# A nanobody against a HicA family toxin

A leucine in a short loop, between a methionine and a glycine, is the landmark of this site on a type II toxin-antitoxin system HicA family toxin. The binder is a nanobody, and numbering runs sequentially along each chain.

Target: MSEPLRAKSGELTADEILDILREGRRVIVEAEMLGGVHEVSLRHDGTTFYCDTPTTLHKHAEEEEMRNCIVKMGYAKDE

Starting design: QVQLQESGGGLVQAGGSLRLSCAASGNTDGILDMGWYRQAPGKERELVAGINGLDVANYADSVKGRFTISRDNAKNTVYLQMNSLKPEDTAVYYCAVRASRGYGSTRKFVYWGQGTQVTVSS

The predicted pose of the binder on its target:
């Protein structure tokens, strides 16, 4: 199993993140918010995309739902 | 531009409760997270609580277990429920919003409300 790719929010585009997830590799994003930073684990298990936050696991069935989440949350580089 | 309107501050006795509200208006599409800071006389402004669009919440140690942050995305409004208030909680409470202004930019902006006074008497 590949070691997760670690990135700061804004280092990778949404396409780059999704390409890595489709290969079966996790992406760990250091995400900013008011009061500091936290880690979010992004992954795909072959069927479902996951956004694993410190408080809640979020699931997305479709790639475009995951893309929208990645963009809205500021995990990806703006295009 | 994001504009912020706080409400809910006031005077309360120790042990009491208050609920602060902050409504965001204007260009709200880029809002990443919302929260509350406070500043007591002679002290630096400090984080109280923050919450993002996936309900990840961040709290100052001094308020954990007593304060709860929540968000109504449909109204672009953040709330702070403050329970078991202590005189040490006396401060001006500021709403804060962190927002992105657009594509191709990694620039993030923090917008501040004007503040609302919370006074906790013995």
């Amino acid at each position: 199993m590949s070691e997760p790719l670690r990135a700061k929010s804004g280092e990778l585009t949404a396409d780059e993140i999704l390409d890595i997830l489709r290969e079966g590799r996790r992406v760990i994003v250091e995400a900013e918010m008011l009061g500091g930073v936290h880690e979010v684990s992004l992954r795909h298990d072959g069927t479902t995309f996951y956004c694993d936050t410190p408080t809640t696991l979020h699931k997305h069935a479709e790639e475009e739902e995951m893309r929208n989440c990645i963009v809205k949350m500021g995990y990806a580089k703006d295009e | 531009q994001v504009q912020l309107q706080e409400s809910g501050g006031g005077l309360v006795q120790a042990g009491g409760s208050l609920r602060l509200s902050c409504a965001a208006s204007g260009n709200t599409d880029g809002i990443l997270d919302m929260g509350w800071y406070r500043q007591a006389p002679g002290k630096e402004r400090e984080l109280v609580a923050g919450i993002n669009g996936l309900d990840v919440a961040n709290y100052a140690d001094s308020v954990k277990g007593r304060f709860t942050i929540s968000r109504d995305n449909a109204k672009n409004t953040v709330y702070l429920q403050m329970n078991s208030l202590k005189p040490e909680d006396t401060a001006v409470y500021y709403c804060a919003v962190r927002a992105s202004r657009g594509y191709g930019s990694t620039r993030k902006f923090v917008y501040w409300g004007q503040g609302t006074q919370v006074t906790v008497s013995s």

All structures and binding effects here are computed, not measured. Each variant is made from the running best, initially the starting design, and every mutation is in the binder.

## Variant 1

Problem: Is the V56I+S105N variant predicted to bind worse than the running best?

Solution: Yes, worse. In CDR2, V56 nestles against target M33, H38, T53 and P54, while isoleucine keeps only H38 and T53. CDR3 position 105 grazes target D78 either way. The larger isoleucine may fit poorly, though neither mutation is tested alone.

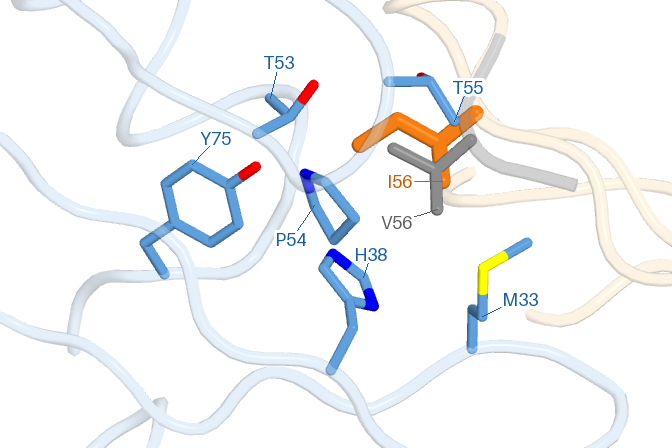
V56I near target M33, H38, T53 and P54, with the old side chain gray, the new one orange and target residues blue. Only one of the repeated predictions is pictured each time, with dashes for its possible hydrogen bonds; the text goes by what most predictions agree on, which may be fewer bonds.

## Variant 2

Problem: With G104P, is predicted binding tightened or loosened?

Solution: Seemingly neither. This CDR3 glycine only brushes target D78 and E79, so proline gives up little by losing touch with them. The starting design stays.

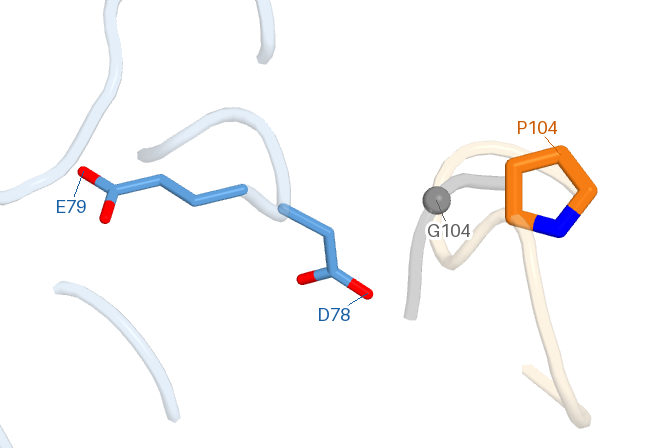
G104P with target D78 and E79.

## Variant 3

Problem: Would you expect N58F+R98K to loosen the binder's hold?

Solution: Yes, the predicted hold loosens greatly, and the variant cannot be placed reliably. N58 in CDR2 normally hydrogen-bonds to the backbone of target L34 and G35, and R98 in CDR3 to that of target E32. Phenylalanine may be too bulky, or lysine too short.

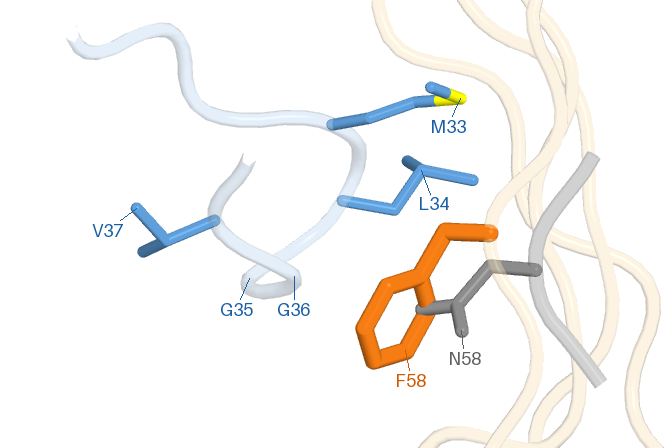
N58F with target M33, L34 and G35.

## Variant 4

Problem: Does R98L+Y103F improve predicted binding?

Solution: No, it makes it far worse, leaving the binding position uncertain. Leucine cannot supply arginine's hydrogen bond to target E32 or complement its negative charge. Y103, a CDR3 residue resting on target E79, also loses its hydroxyl, so the cause is not isolated.

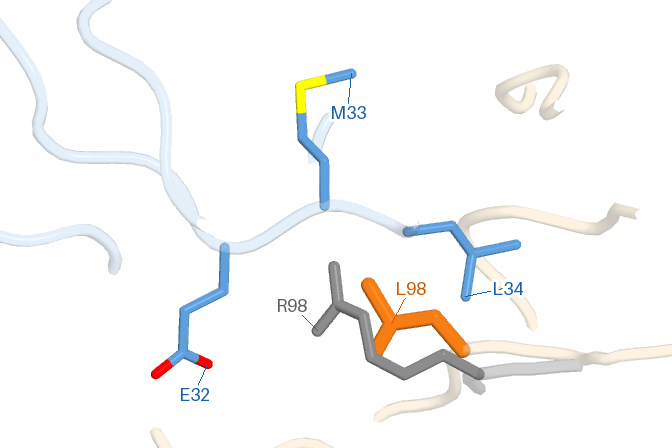
R98L with target E32, M33 and L34.

## Variant 5

Problem: Is the R98L+G104R variant expected to bind worse than the running best?

Solution: Yes, far worse, again without a dependable model of the complex. Position 104 is peripheral and tolerates proline, so suspicion falls on losing R98, which lies along target E32 and L34. That loss is shared with variants 3 and 4.

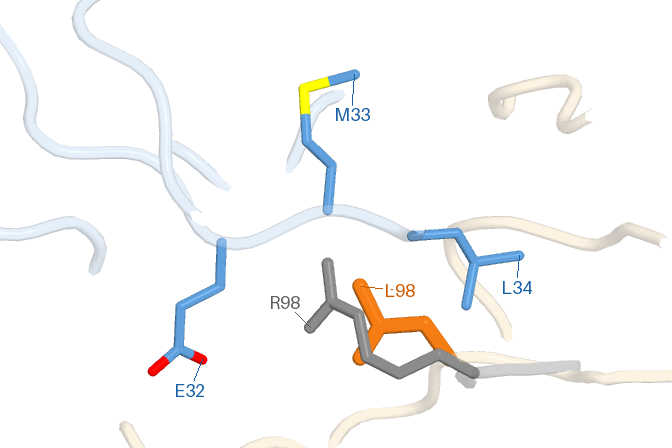
R98L beside target E32, M33 and L34.

## Variant 6

Problem: With I51P, is modelled binding tightened or loosened?

Solution: Greatly loosened, by the look of it, and no trustworthy placement emerges. I51 hardly reaches target M33, so lost contact explains little. Proline restricts the backbone and lacks an amide hydrogen, which may distort the start of CDR2.

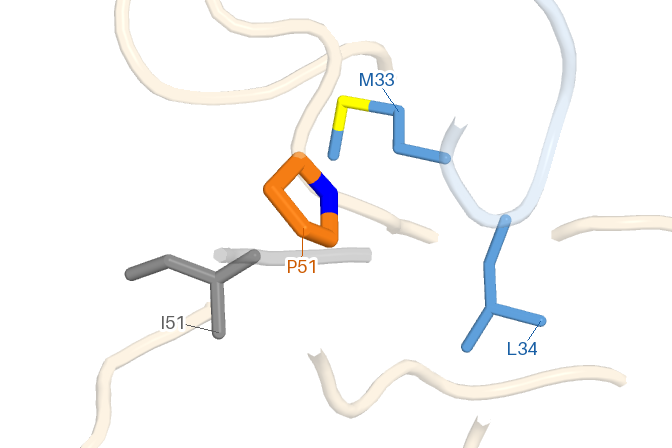
I51P near target M33 and L34, with the variant laid onto the earlier design's pose.

## Variant 7

Problem: Would you expect G53L+T106H to loosen the binder's hold?

Solution: No, it is predicted to tighten it. In CDR2, glycine only skims target M73, whereas leucine lies against target K72 and M73, whose long side chains offer nonpolar surface. In CDR3, T106 has no lasting contact, but histidine meets target D78 and hydrogen-bonds to it through its own backbone. Binder D55 also gains a backbone hydrogen bond to target T55. Either mutation could be responsible, and both carry forward.

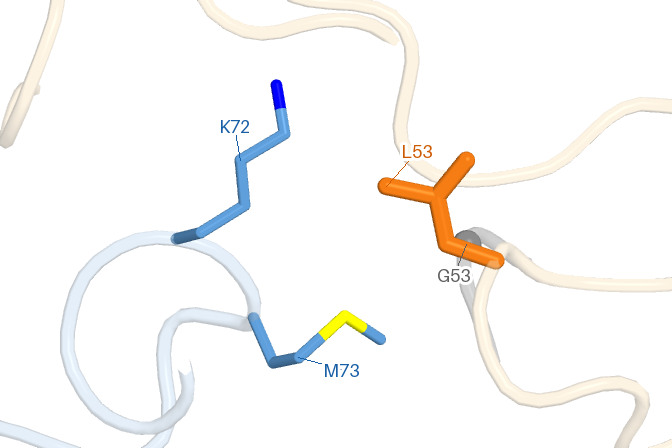
G53L with target K72 and M73.

## Variant 8

Problem: Does G50A+H106S improve predicted binding?

Solution: Yes. At the base of CDR2, alanine's methyl reaches target L34, where glycine only grazes M33. S106 keeps the backbone bond to target D78 and adds one from its hydroxyl. Binder V110 also meets target L34, while binder L47 leaves it and binder N52 leaves target M73. This pair joins the running best.

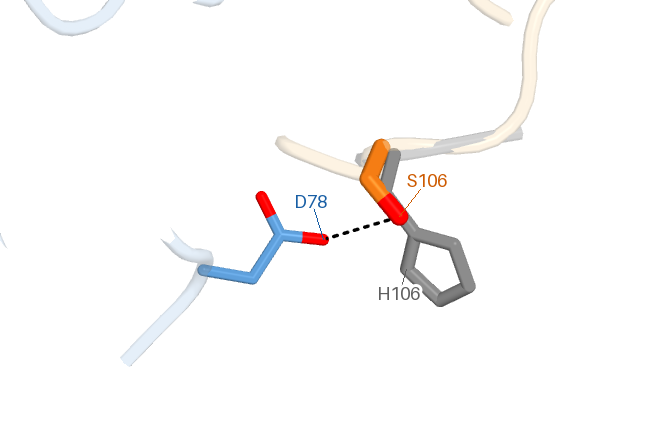
H106S with target D78.

## Variant 9

Problem: Is the G104S+S106G variant predicted to bind worse than the running best?

Solution: No, they're comparable, and the running best stays. S104 makes no persistent contact, and G106 gives up serine's hydrogen bonding to target D78. That bonding therefore looks dispensable.

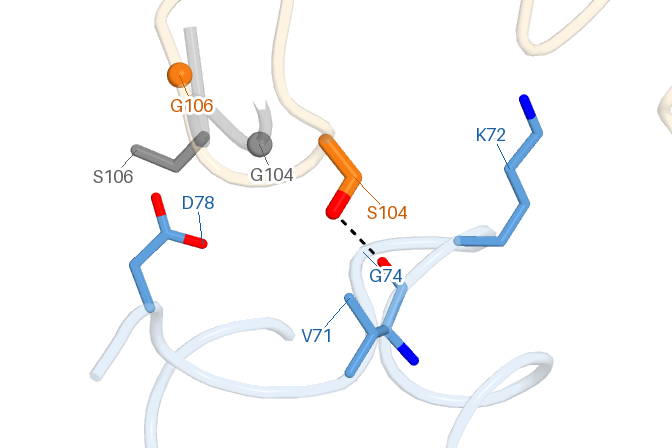
S106G and G104S with target V71, K72, G74 and D78.

## Variant 10

Problem: With D29V+A50G, is predicted binding tightened or loosened?

Solution: Loosened, by the look of it. In CDR1, D29's backbone hydrogen-bonds to target K72, whereas valine drifts out of contact. G50 loses the contact with target L34. Elsewhere, binder N52 regains target M73, binder L54 trades target T53 for C69, and S106 loses its side-chain bond to target D78. Either mutation may contribute.

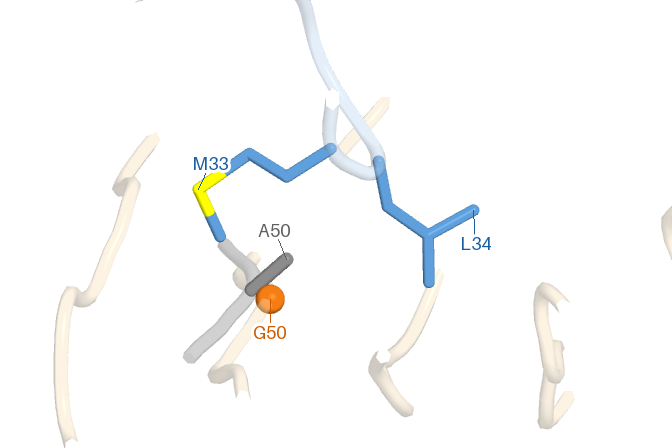
A50G with target M33 and L34.

## Variant 11

Problem: Would you expect A50G alone to loosen the binder's hold?

Solution: Yes, the modelled hold loosens. Both position 50 and binder V110 lose target L34, although binder L47 returns to it, and S106's hydroxyl lets go of target D78. The alanine itself matters, probably by filling a small gap beside L34.

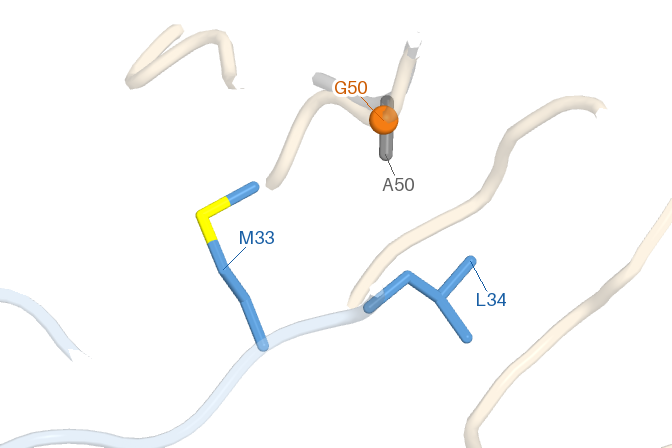
A50G beside target M33 and L34.

## Variant 12

Problem: Does A57L improve predicted binding?

Solution: Yes, and it enters the running best. Alanine and leucine at this CDR2 position both only graze target T55, so the contacts do not explain the gain.

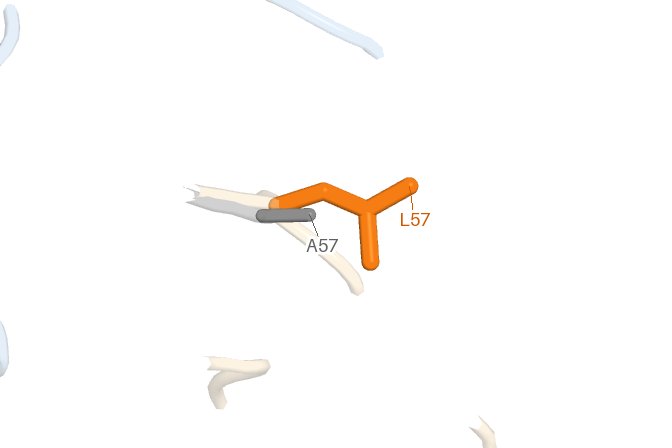
A57L, with no target residue close enough to be drawn.

## Variant 13

Problem: Is the L32N+N58L variant expected to bind worse than the running best?

Solution: No, they're comparable, so neither mutation is kept. In CDR1, L32 brushes target K72 and M73, while asparagine hydrogen-bonds to the K72 backbone. L58 rests on target G35, giving up asparagine's contact with M33 and its bonds to the L34 and G35 backbone. The changes might offset each other, or both be minor.

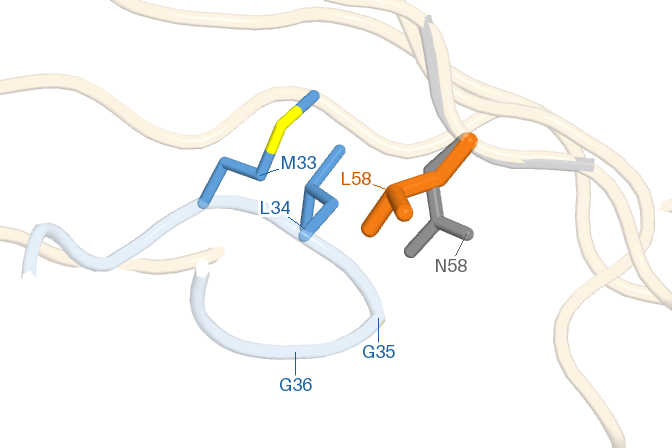
N58L with target M33, L34 and G35.

## Variant 14

Problem: With L53G+L57A, is modelled binding tightened or loosened?

Solution: Greatly loosened, by the look of it. G53 surrenders the packing against target K72 and M73, and A57 slips away from target T55. Binder Y37 and S106 also lose hydrogen bonds to target G35 and D78, respectively. Undoing A57L should cost something, but the size of the drop suggests that L53 counts too.

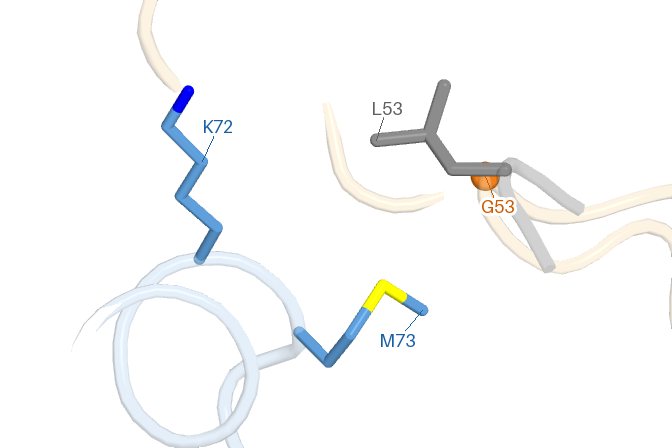
L53G with target K72 and M73.

## Variant 15

Problem: Would you expect D33E+L53A to loosen the binder's hold?

Solution: Yes, the predicted hold loosens sharply, and the variant's position is unresolved. D33 in CDR1 normally sits against target M33 and L34 and hydrogen-bonds to the L34 backbone. Glutamate may overshoot, while alanine offers target K72 and M73 less surface. Their effects cannot be separated.

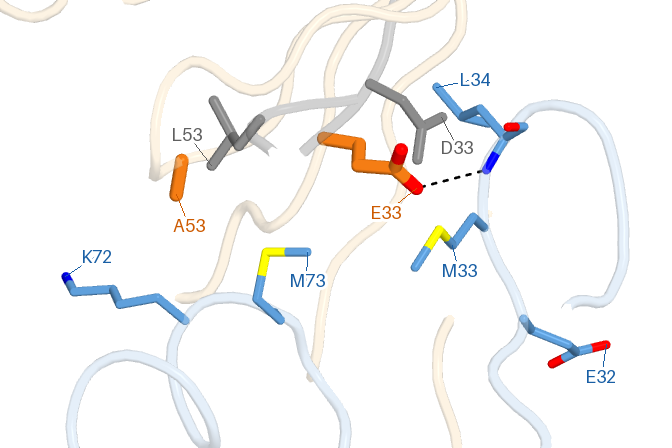
D33E and L53A with target E32, M33, L34, K72 and M73.

## Variant 16

Problem: Does L32N alone improve predicted binding?

Solution: No, it's roughly neutral and is not kept. Asparagine again bonds to the target K72 backbone, perhaps only repaying the cost of shedding water. This suggests that N58L in variant 13 is also nearly neutral.

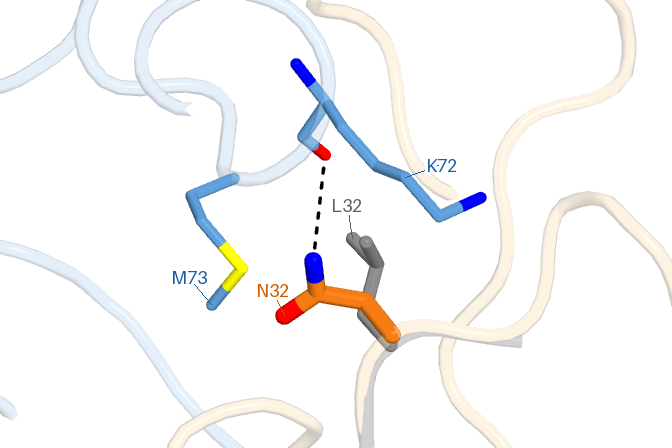
L32N with target K72 and M73.

## Variant 17

Problem: Is the V110S variant predicted to bind worse than the running best?

Solution: No, they're comparable, and valine stays. Serine at this CDR3 position loses the contact with target L34, which several other binder residues may already cover adequately.

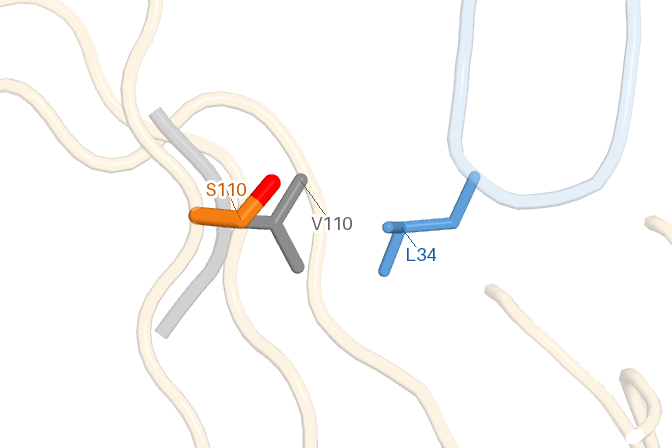
V110S with target L34.

## Variant 18

Problem: With D55G+S100R, is predicted binding tightened or loosened?

Solution: Seemingly neither, so the running best stands. In CDR3, S100 makes no lasting contact, but arginine reaches the target K72 backbone with a hydrogen bond. In CDR2, G55 loses the backbone bond to target T55, and binder L54 leaves target T53. Gains and losses may cancel.

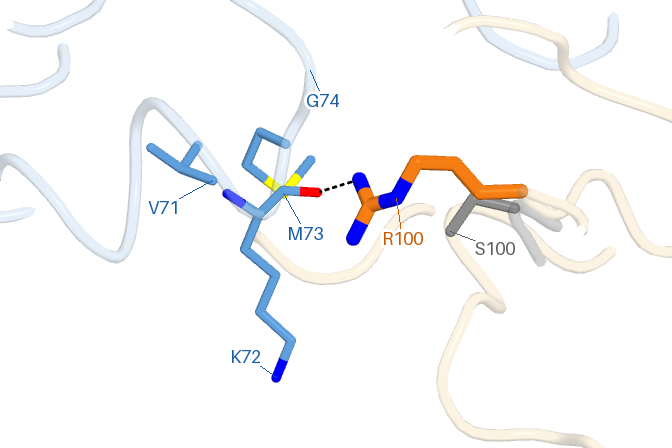
S100R with target V71, K72, M73 and G74.

## What this target wants

The best design overall is variant 12, which differs from the start by G50A+G53L+A57L+T106S. It is predicted to bind far better than the starting design, with moderate confidence in the modelled interface.

Final design: QVQLQESGGGLVQAGGSLRLSCAASGNTDGILDMGWYRQAPGKERELVAAINLLDVLNYADSVKGRFTISRDNAKNTVYLQMNSLKPEDTAVYYCAVRASRGYGSSRKFVYWGQGTQVTVSS

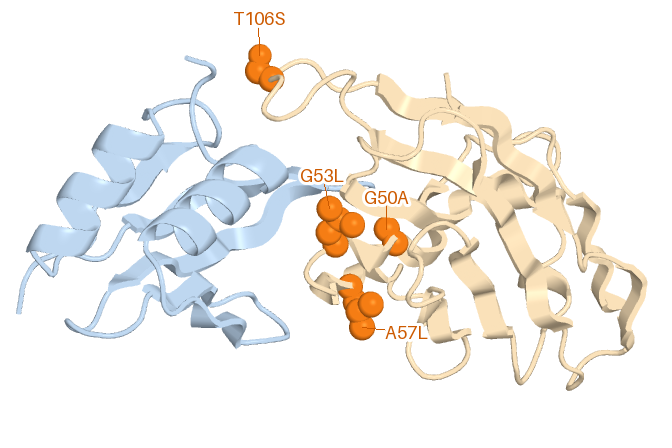
The whole final complex, with the target pale blue, the binder pale orange and side chains that differ from the start as orange spheres.

Around the target's E32 to G35 stretch, the predictions favor nonpolar cover for L34 and polar partners for the backbone. Alanine beats glycine at binder position 50, alongside framework Y37 and L47. Binder D33 and R98 supply hydrogen bonds and seem worth keeping, though neither is changed alone.

Across the rest of the site, they favor aliphatic side chains in CDR2: L53 against target K72 and M73, the untested L54 among target T53, H58, C69 and M73, and V56 beside target M33, H38, T53 and P54. Leucine also beats alanine at binder position 57, for reasons the contacts leave open.

Binder positions 32, 58, 104, 106 and 110 tolerate some substitutions, and added hydrogen bonds to the target K72 backbone bring no clear predicted gain. The predictions argue against proline at 51 and glycine at 50 and, less certainly, against shrinking L53, enlarging V56 or D33, or replacing R98.